# A nanobody interface on a Peptococcus TIR domain-containing protein

A surface that mixes hydrophobic and charged side chains poses a double problem: a binder must cover the nonpolar patches without stranding the polar groups beside them. The site studied here, on a TIR domain-containing protein from Peptococcus, was such a surface, formed from helices, strands and loops. All structures were computed, and effects on binding were judged by a model's rating of the interface rather than measured.

Target sequence, possibly a single domain: MILLYKPAVGEERDLALAFLSRVKLAHRVLPDEAAGHTLGALMDGAEGDSGLAAEASAIIFSDDFTEEDVRRILDLIMETGLRFQVPILLTADNRDRRLADILEEITSQQAFIGALAHLQQLIDAVGRLNEKDYDPDKWSELKIAIADANDTLADLVGEDAEAAARARDEIVPRRDALAKSMERLLSYRGPNQ

Starting nanobody: QVKLEESGGGLVQAGGSLRLSCAASERFFSFLDMAWFRQAPGAEREFVAVIGSSDGSTYYADSVKGRFTISRDNAKVTVYLQMNNLKREDTAVYFCAVIKNRFSYRYVESAAYWGQGTQVTVSS

Residues were numbered sequentially along each chain, without an antibody numbering scheme. Each mutant of the binder was made from, and compared with, the best design so far, called the incumbent.

## CDR3 and its flanking contacts

The first mutant combined N101D and Y107A in CDR3. Asn101 had hydrogen-bonded to the backbone of target Pro87 and rested on target Ile106, while Tyr107 had lain against the target's Arg71 and Leu74 and bonded to its Asp75. The mutant scored far below the starting design. No reliable binding orientation emerged. Aspartate cannot donate a hydrogen bond as asparagine can, and alanine lacks the ring, so either loss may have been responsible.

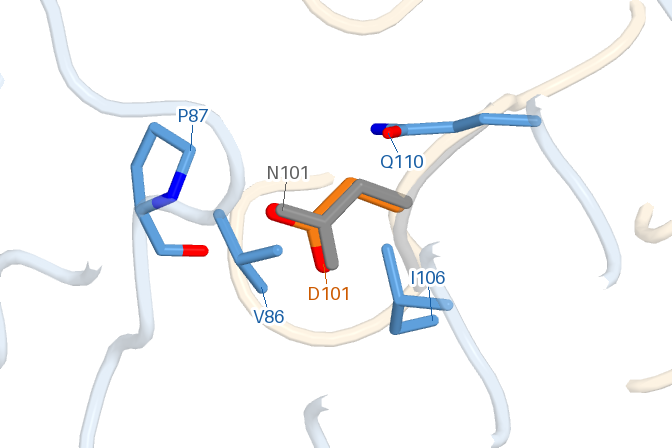
N101D laid onto the earlier pose near target Pro87 and Ile106, with the old side chain gray, the new one orange and target residues blue. Throughout, dashed lines are the polar contacts of just the one model drawn; the text follows the consensus of the predictions, so the two can differ.

F103Y altered a CDR3 ring that sat among the target's Ile88, Asn94, Ile102, Glu105 and Ile106, with its backbone bonded to that of target Leu89. The substitution was expected to enhance affinity and was carried forward. Tyrosine kept those contacts and added hydrogen bonds to target Arg97 and Glu105, although binder Arg27 lost its salt bridge to target Glu159. The hydroxyl probably suited a hydrophobic pocket with a charged rim.

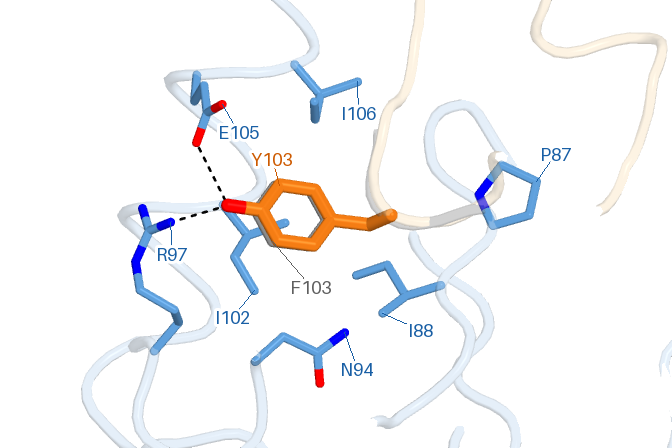
F103Y among target Ile88, Asn94, Arg97, Ile102, Glu105 and Ile106.

K100V and Y113G changed two CDR3 residues that had touched target Gln110 and Ile113, respectively. This mutant was predicted to bind much more weakly. Val100 reached both target residues, but Gly113 made no lasting contact. Removing the ring may have uncovered the isoleucine and loosened the loop's base, though valine could also have contributed.

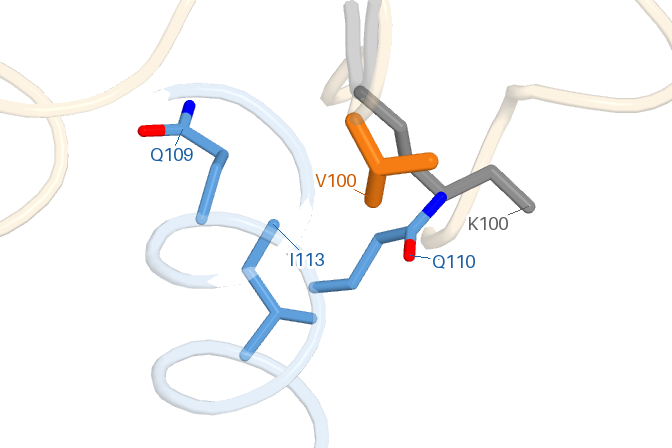
K100V beside target Gln109, Gln110 and Ile113.

## CDR1 and the middle of CDR3

F28A and F31S removed two CDR1 rings. Phe28 had covered target Leu116 and Leu156, and Phe31 the target's Phe112, Leu156, Ala164, Ala165 and Arg168. The pair was expected to reduce affinity. The binder adopted a different pose, in which Ala28 only grazed target Phe112 and Arg168, and Ser31 just reached target Gln109. Two small side chains apparently could not cover this largely nonpolar patch.

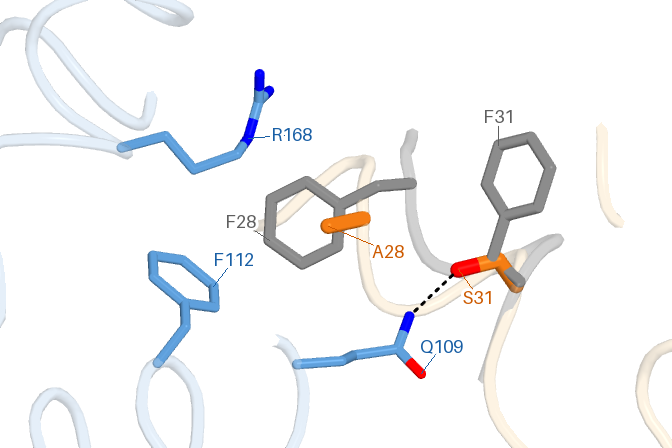
F31S and F28A near target Gln109, Phe112 and Arg168, with the old binder laid onto the new pose.

N101F and R102G replaced the asparagine bonded to target Pro87 and an arginine that paired with target Glu105, close to the like charge of target Arg97. The mutant scored far below the incumbent. The model could not place it with confidence. Phenylalanine would have put bulk where a hydrogen bond had been, while glycine may have made the loop too flexible.

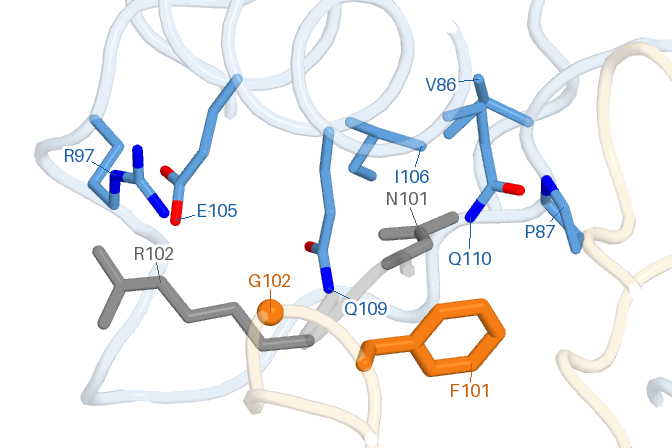
N101F and R102G near target Pro87, Arg97, Glu105 and Ile106.

D33Y replaced a CDR1 aspartate that touched target Gln109 and lay near the like charge of target Glu105. The substitution was expected to hurt badly. No dependable pose was found, despite the removal of a possible repulsion. The ring may have been too large, or the aspartate may have supported the binder's own loops.

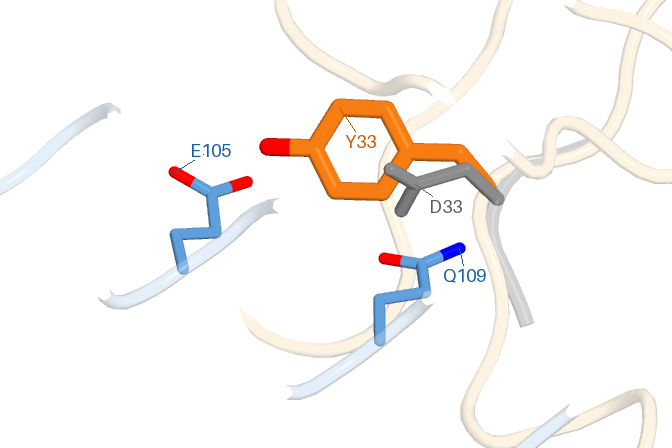
D33Y laid onto the earlier pose beside target Glu105 and Gln109.

S30R and S104W enlarged two serines: the CDR1 one had no persistent contact, and the CDR3 one touched only target Pro87. The mutant was predicted to bind more tightly and became the incumbent. Arg30 bonded to the backbone of target Gly158, and Trp104 spread across the target's Phe61, Val70, Leu74, Pro87, Ile88 and Leu89. Binder Phe31 gained a backbone hydrogen bond to target Gln109, and Tyr107 reached target Glu67 and Val70, while Leu32 left target Phe112. Filling a hydrophobic hollow was a plausible explanation, but neither substitution was tested alone.

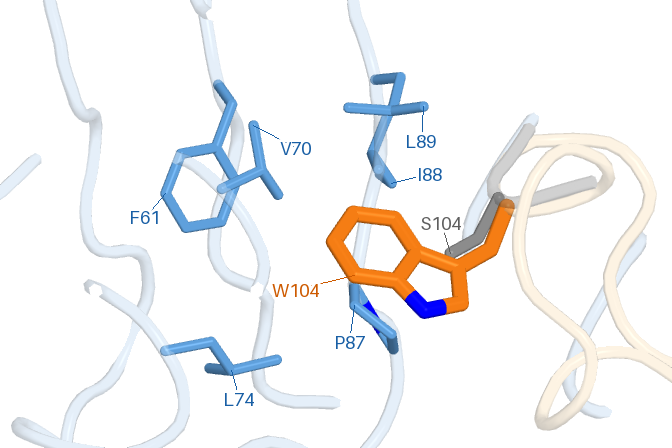
S104W among target Phe61, Val70, Leu74, Pro87, Ile88 and Leu89.

R30S and N101R removed the arginine bonded to target Gly158 and the asparagine bonded to target Pro87. This combination was predicted to bind far more weakly. It gave no trustworthy pose. Because earlier designs had docked with Ser30, suspicion fell on position 101, where aspartate, phenylalanine and arginine had each accompanied a lost pose. The spot seemed to need a compact, neutral hydrogen-bond donor.

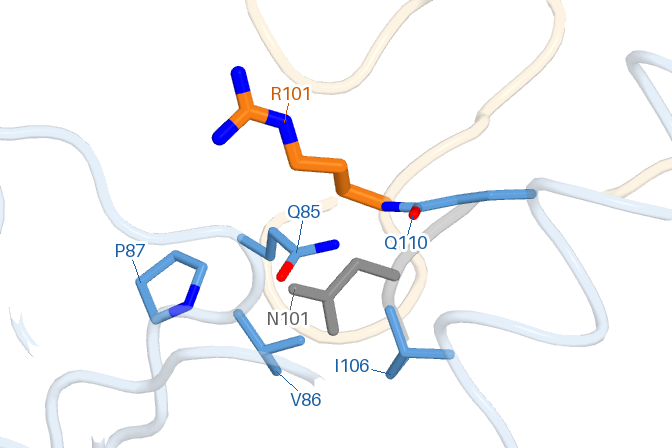
N101R near target Gln85, Val86, Pro87, Ile106 and Gln110.

## CDR2 and the Arg71 edge

Y59F removed the hydroxyl from a CDR2 residue that only brushed target Asp93. The mutant scored level with the incumbent and was not kept. Phe59 rested against the aspartate, while binder Arg30 added a bond to the backbone of target Leu156 and Lys100 touched target Gln110. The hydroxyl evidently contributed little.

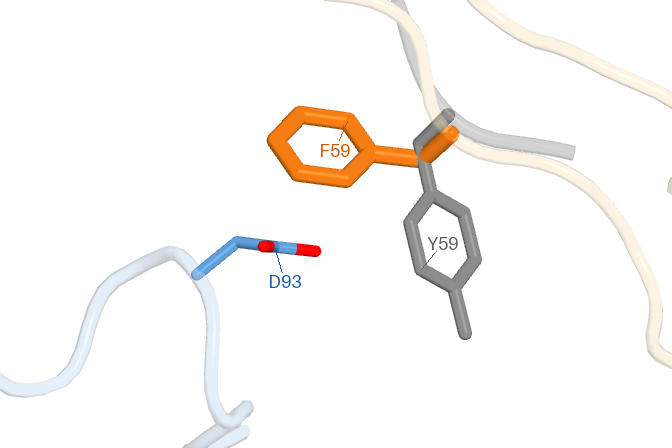
Y59F beside target Asp93.

D55G changed a CDR2 residue with no stable target contact, and E109D shortened a CDR3 acid paired with target Arg71. Together they were expected to help, and both were retained. Gly55 remained out of contact and Asp109 kept the salt bridge. Here too, binder Arg30 bonded to target Leu156 and Lys100 met target Gln110, and binder Arg102 no longer lay close to target Arg97. These contacts did not clearly explain the gain.

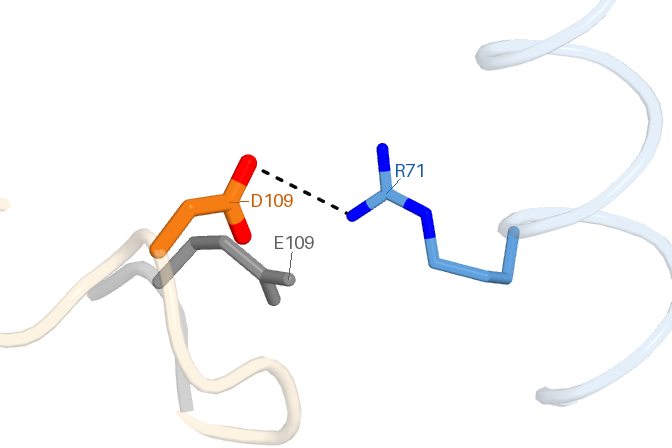
E109D beside target Arg71.

## The CDR1 face

F28A and R30E removed the ring covering target Leu116 and Leu156 and reversed the charge of the residue bonded to the target backbone at Leu156 and Gly158. Predicted affinity was essentially unchanged, and the incumbent stayed. Ala28 still touched Leu116, while Glu30 only skimmed target Leu156 and Ala164. Neither original side chain appeared essential, which pointed to position 31 in the earlier F28A and F31S result.

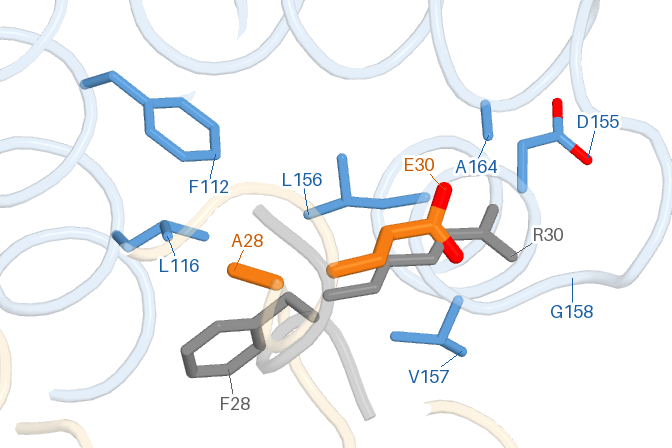
R30E and F28A near target Leu116, Leu156, Gly158 and Ala164.

F31V and L32Y shifted bulk between neighbors. Phe31 had contacted the target's Phe112, Leu156, Ala164 and Arg168, with a backbone bond to its Gln109, and Leu32 had touched target Ile113. The mutant scored below the incumbent. Val31 kept only Phe112 and Leu156, and Tyr32 stayed on Ile113. New contacts from binder Glu26 to target Gln120, and from Phe28 to target Gln120 and Leu153, did not compensate. Valine was probably too short to span the patch, although the tyrosine may have shared the blame.

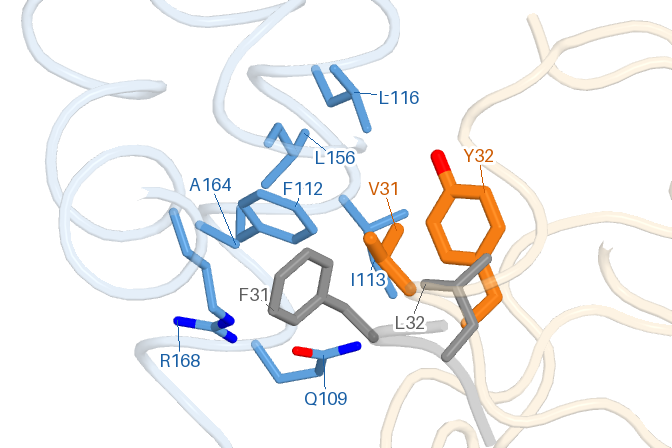
F31V and L32Y near target Gln109, Phe112, Ile113, Leu156, Ala164 and Arg168.

L32V shortened the leucine on target Ile113. It was expected neither to help nor to hurt, and was set aside. Valine held the same contact, suggesting that a modest aliphatic side chain sufficed.

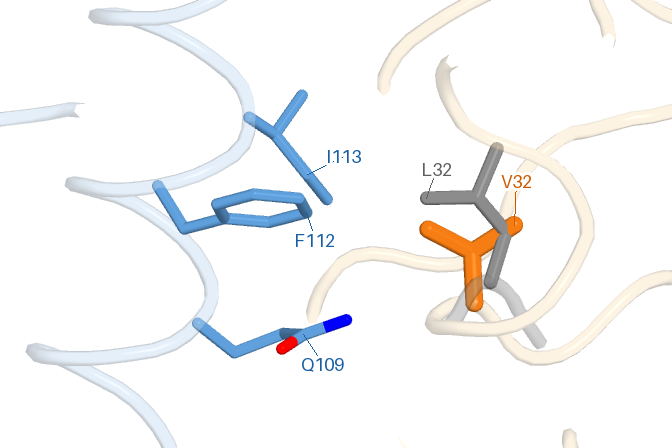
L32V beside target Gln109, Phe112 and Ile113.

## Polar contacts and neighboring rings

Y59N and R102L replaced a tyrosine that now touched and hydrogen-bonded to target Asp93, and the arginine paired with target Glu105. The mutant was predicted to bind about as tightly as the incumbent, which was retained. Asn59 scarcely reached the aspartate and Leu102 had no consistent partner. Both original contacts thus seemed dispensable, perhaps because water competes well for exposed polar groups.

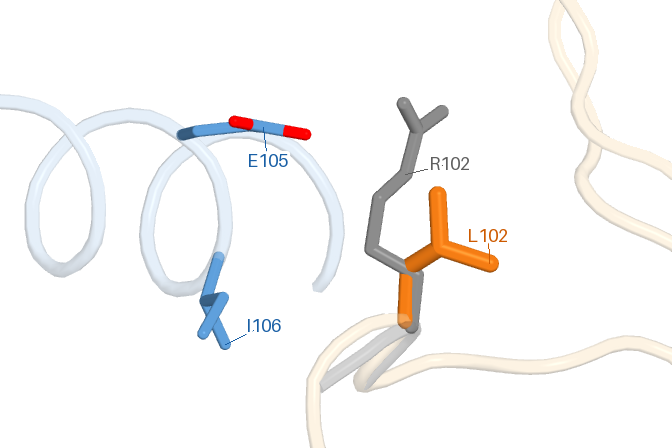
R102L near target Glu105 and Ile106.

F28L and R30W altered the ring on target Leu116 and Leu156 and the arginine bonded to the nearby target backbone. They were expected to reduce affinity. Leu28 preserved both contacts, whereas Trp30 lost the hydrogen bonds and leaned on target Glu159. Since alanine and glutamate had been tolerated at these positions, lost bonds alone were an unlikely cause; a bulky ring may have fitted this polar edge poorly.

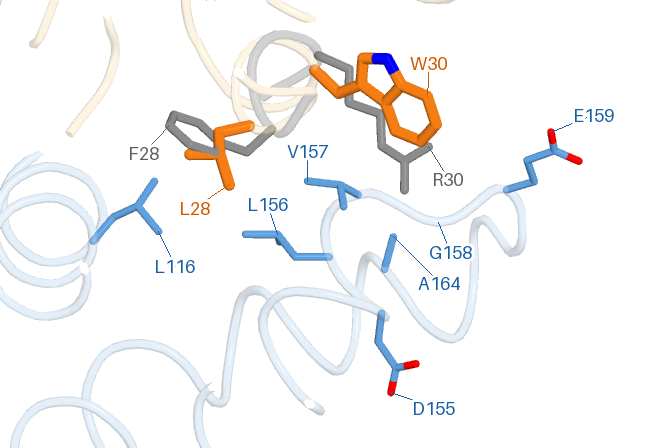
R30W and F28L near target Leu116, Leu156, Gly158 and Glu159.

Y103F and D109L removed the hydroxyl bonded to target Arg97 and Glu105 and the acid paired with target Arg71. The mutant scored far below the incumbent. Phe103 kept its backbone bond to target Leu89 but lost both side-chain hydrogen bonds and its packing on target Ile88 and Glu105, and Leu109 found no partner. The binder also lost the Phe31 bond to target Gln109, the Lys100 contact with target Gln110 and a salt bridge from Arg106 to target Glu67, while Arg102 again approached target Arg97. The earlier F103Y result implicated the hydroxyl, and the missing acid may have added to the loss.

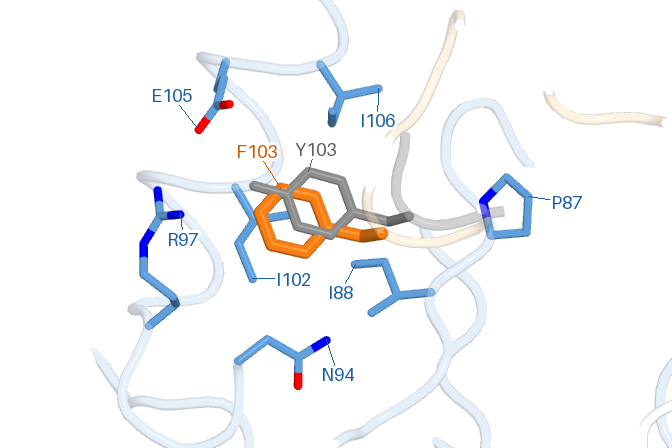
Y103F among target Ile88, Asn94, Arg97, Ile102, Glu105 and Ile106.

## The complete interface

The best design overall carried S30R, D55G, F103Y, S104W and E109D. It was predicted to bind far more tightly than the starting nanobody, with a confidently modelled interface.

Final sequence: QVKLEESGGGLVQAGGSLRLSCAASERFFRFLDMAWFRQAPGAEREFVAVIGSSGGSTYYADSVKGRFTISRDNAKVTVYLQMNNLKREDTAVYFCAVIKNRYWYRYVDSAAYWGQGTQVTVSS

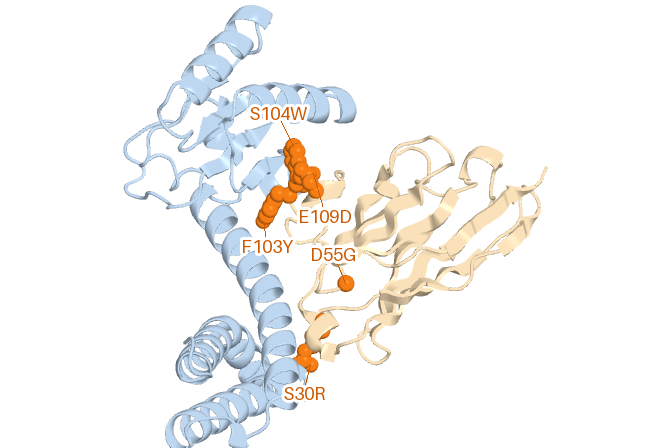
The final complex, with the target pale blue, the binder pale orange and side chains differing from the start as orange spheres.

The predictions favored an interface centered on CDR3: tyrosine at binder position 103, packing in the pocket and bonding to target Arg97 and Glu105, and tryptophan at 104, over the hydrophobic surface around target Phe61 and Leu74. They also supported asparagine at binder position 101 for the target's Pro87 backbone, an acid at 109 facing target Arg71, and rings at 107 and 113. In CDR1, they favored phenylalanine at 31, spanning target Phe112 to Arg168. Apart from Tyr103, these preferences rested on paired substitutions and were less certain.

Binder positions 28, 30, 32, 59 and 102 tolerated some variation. The predictions argued against tyrosine at 33 and, more tentatively, against charge or bulk at 101, tryptophan at 30, glycine at 102 and small replacements for the rings at 31, 107 and 113.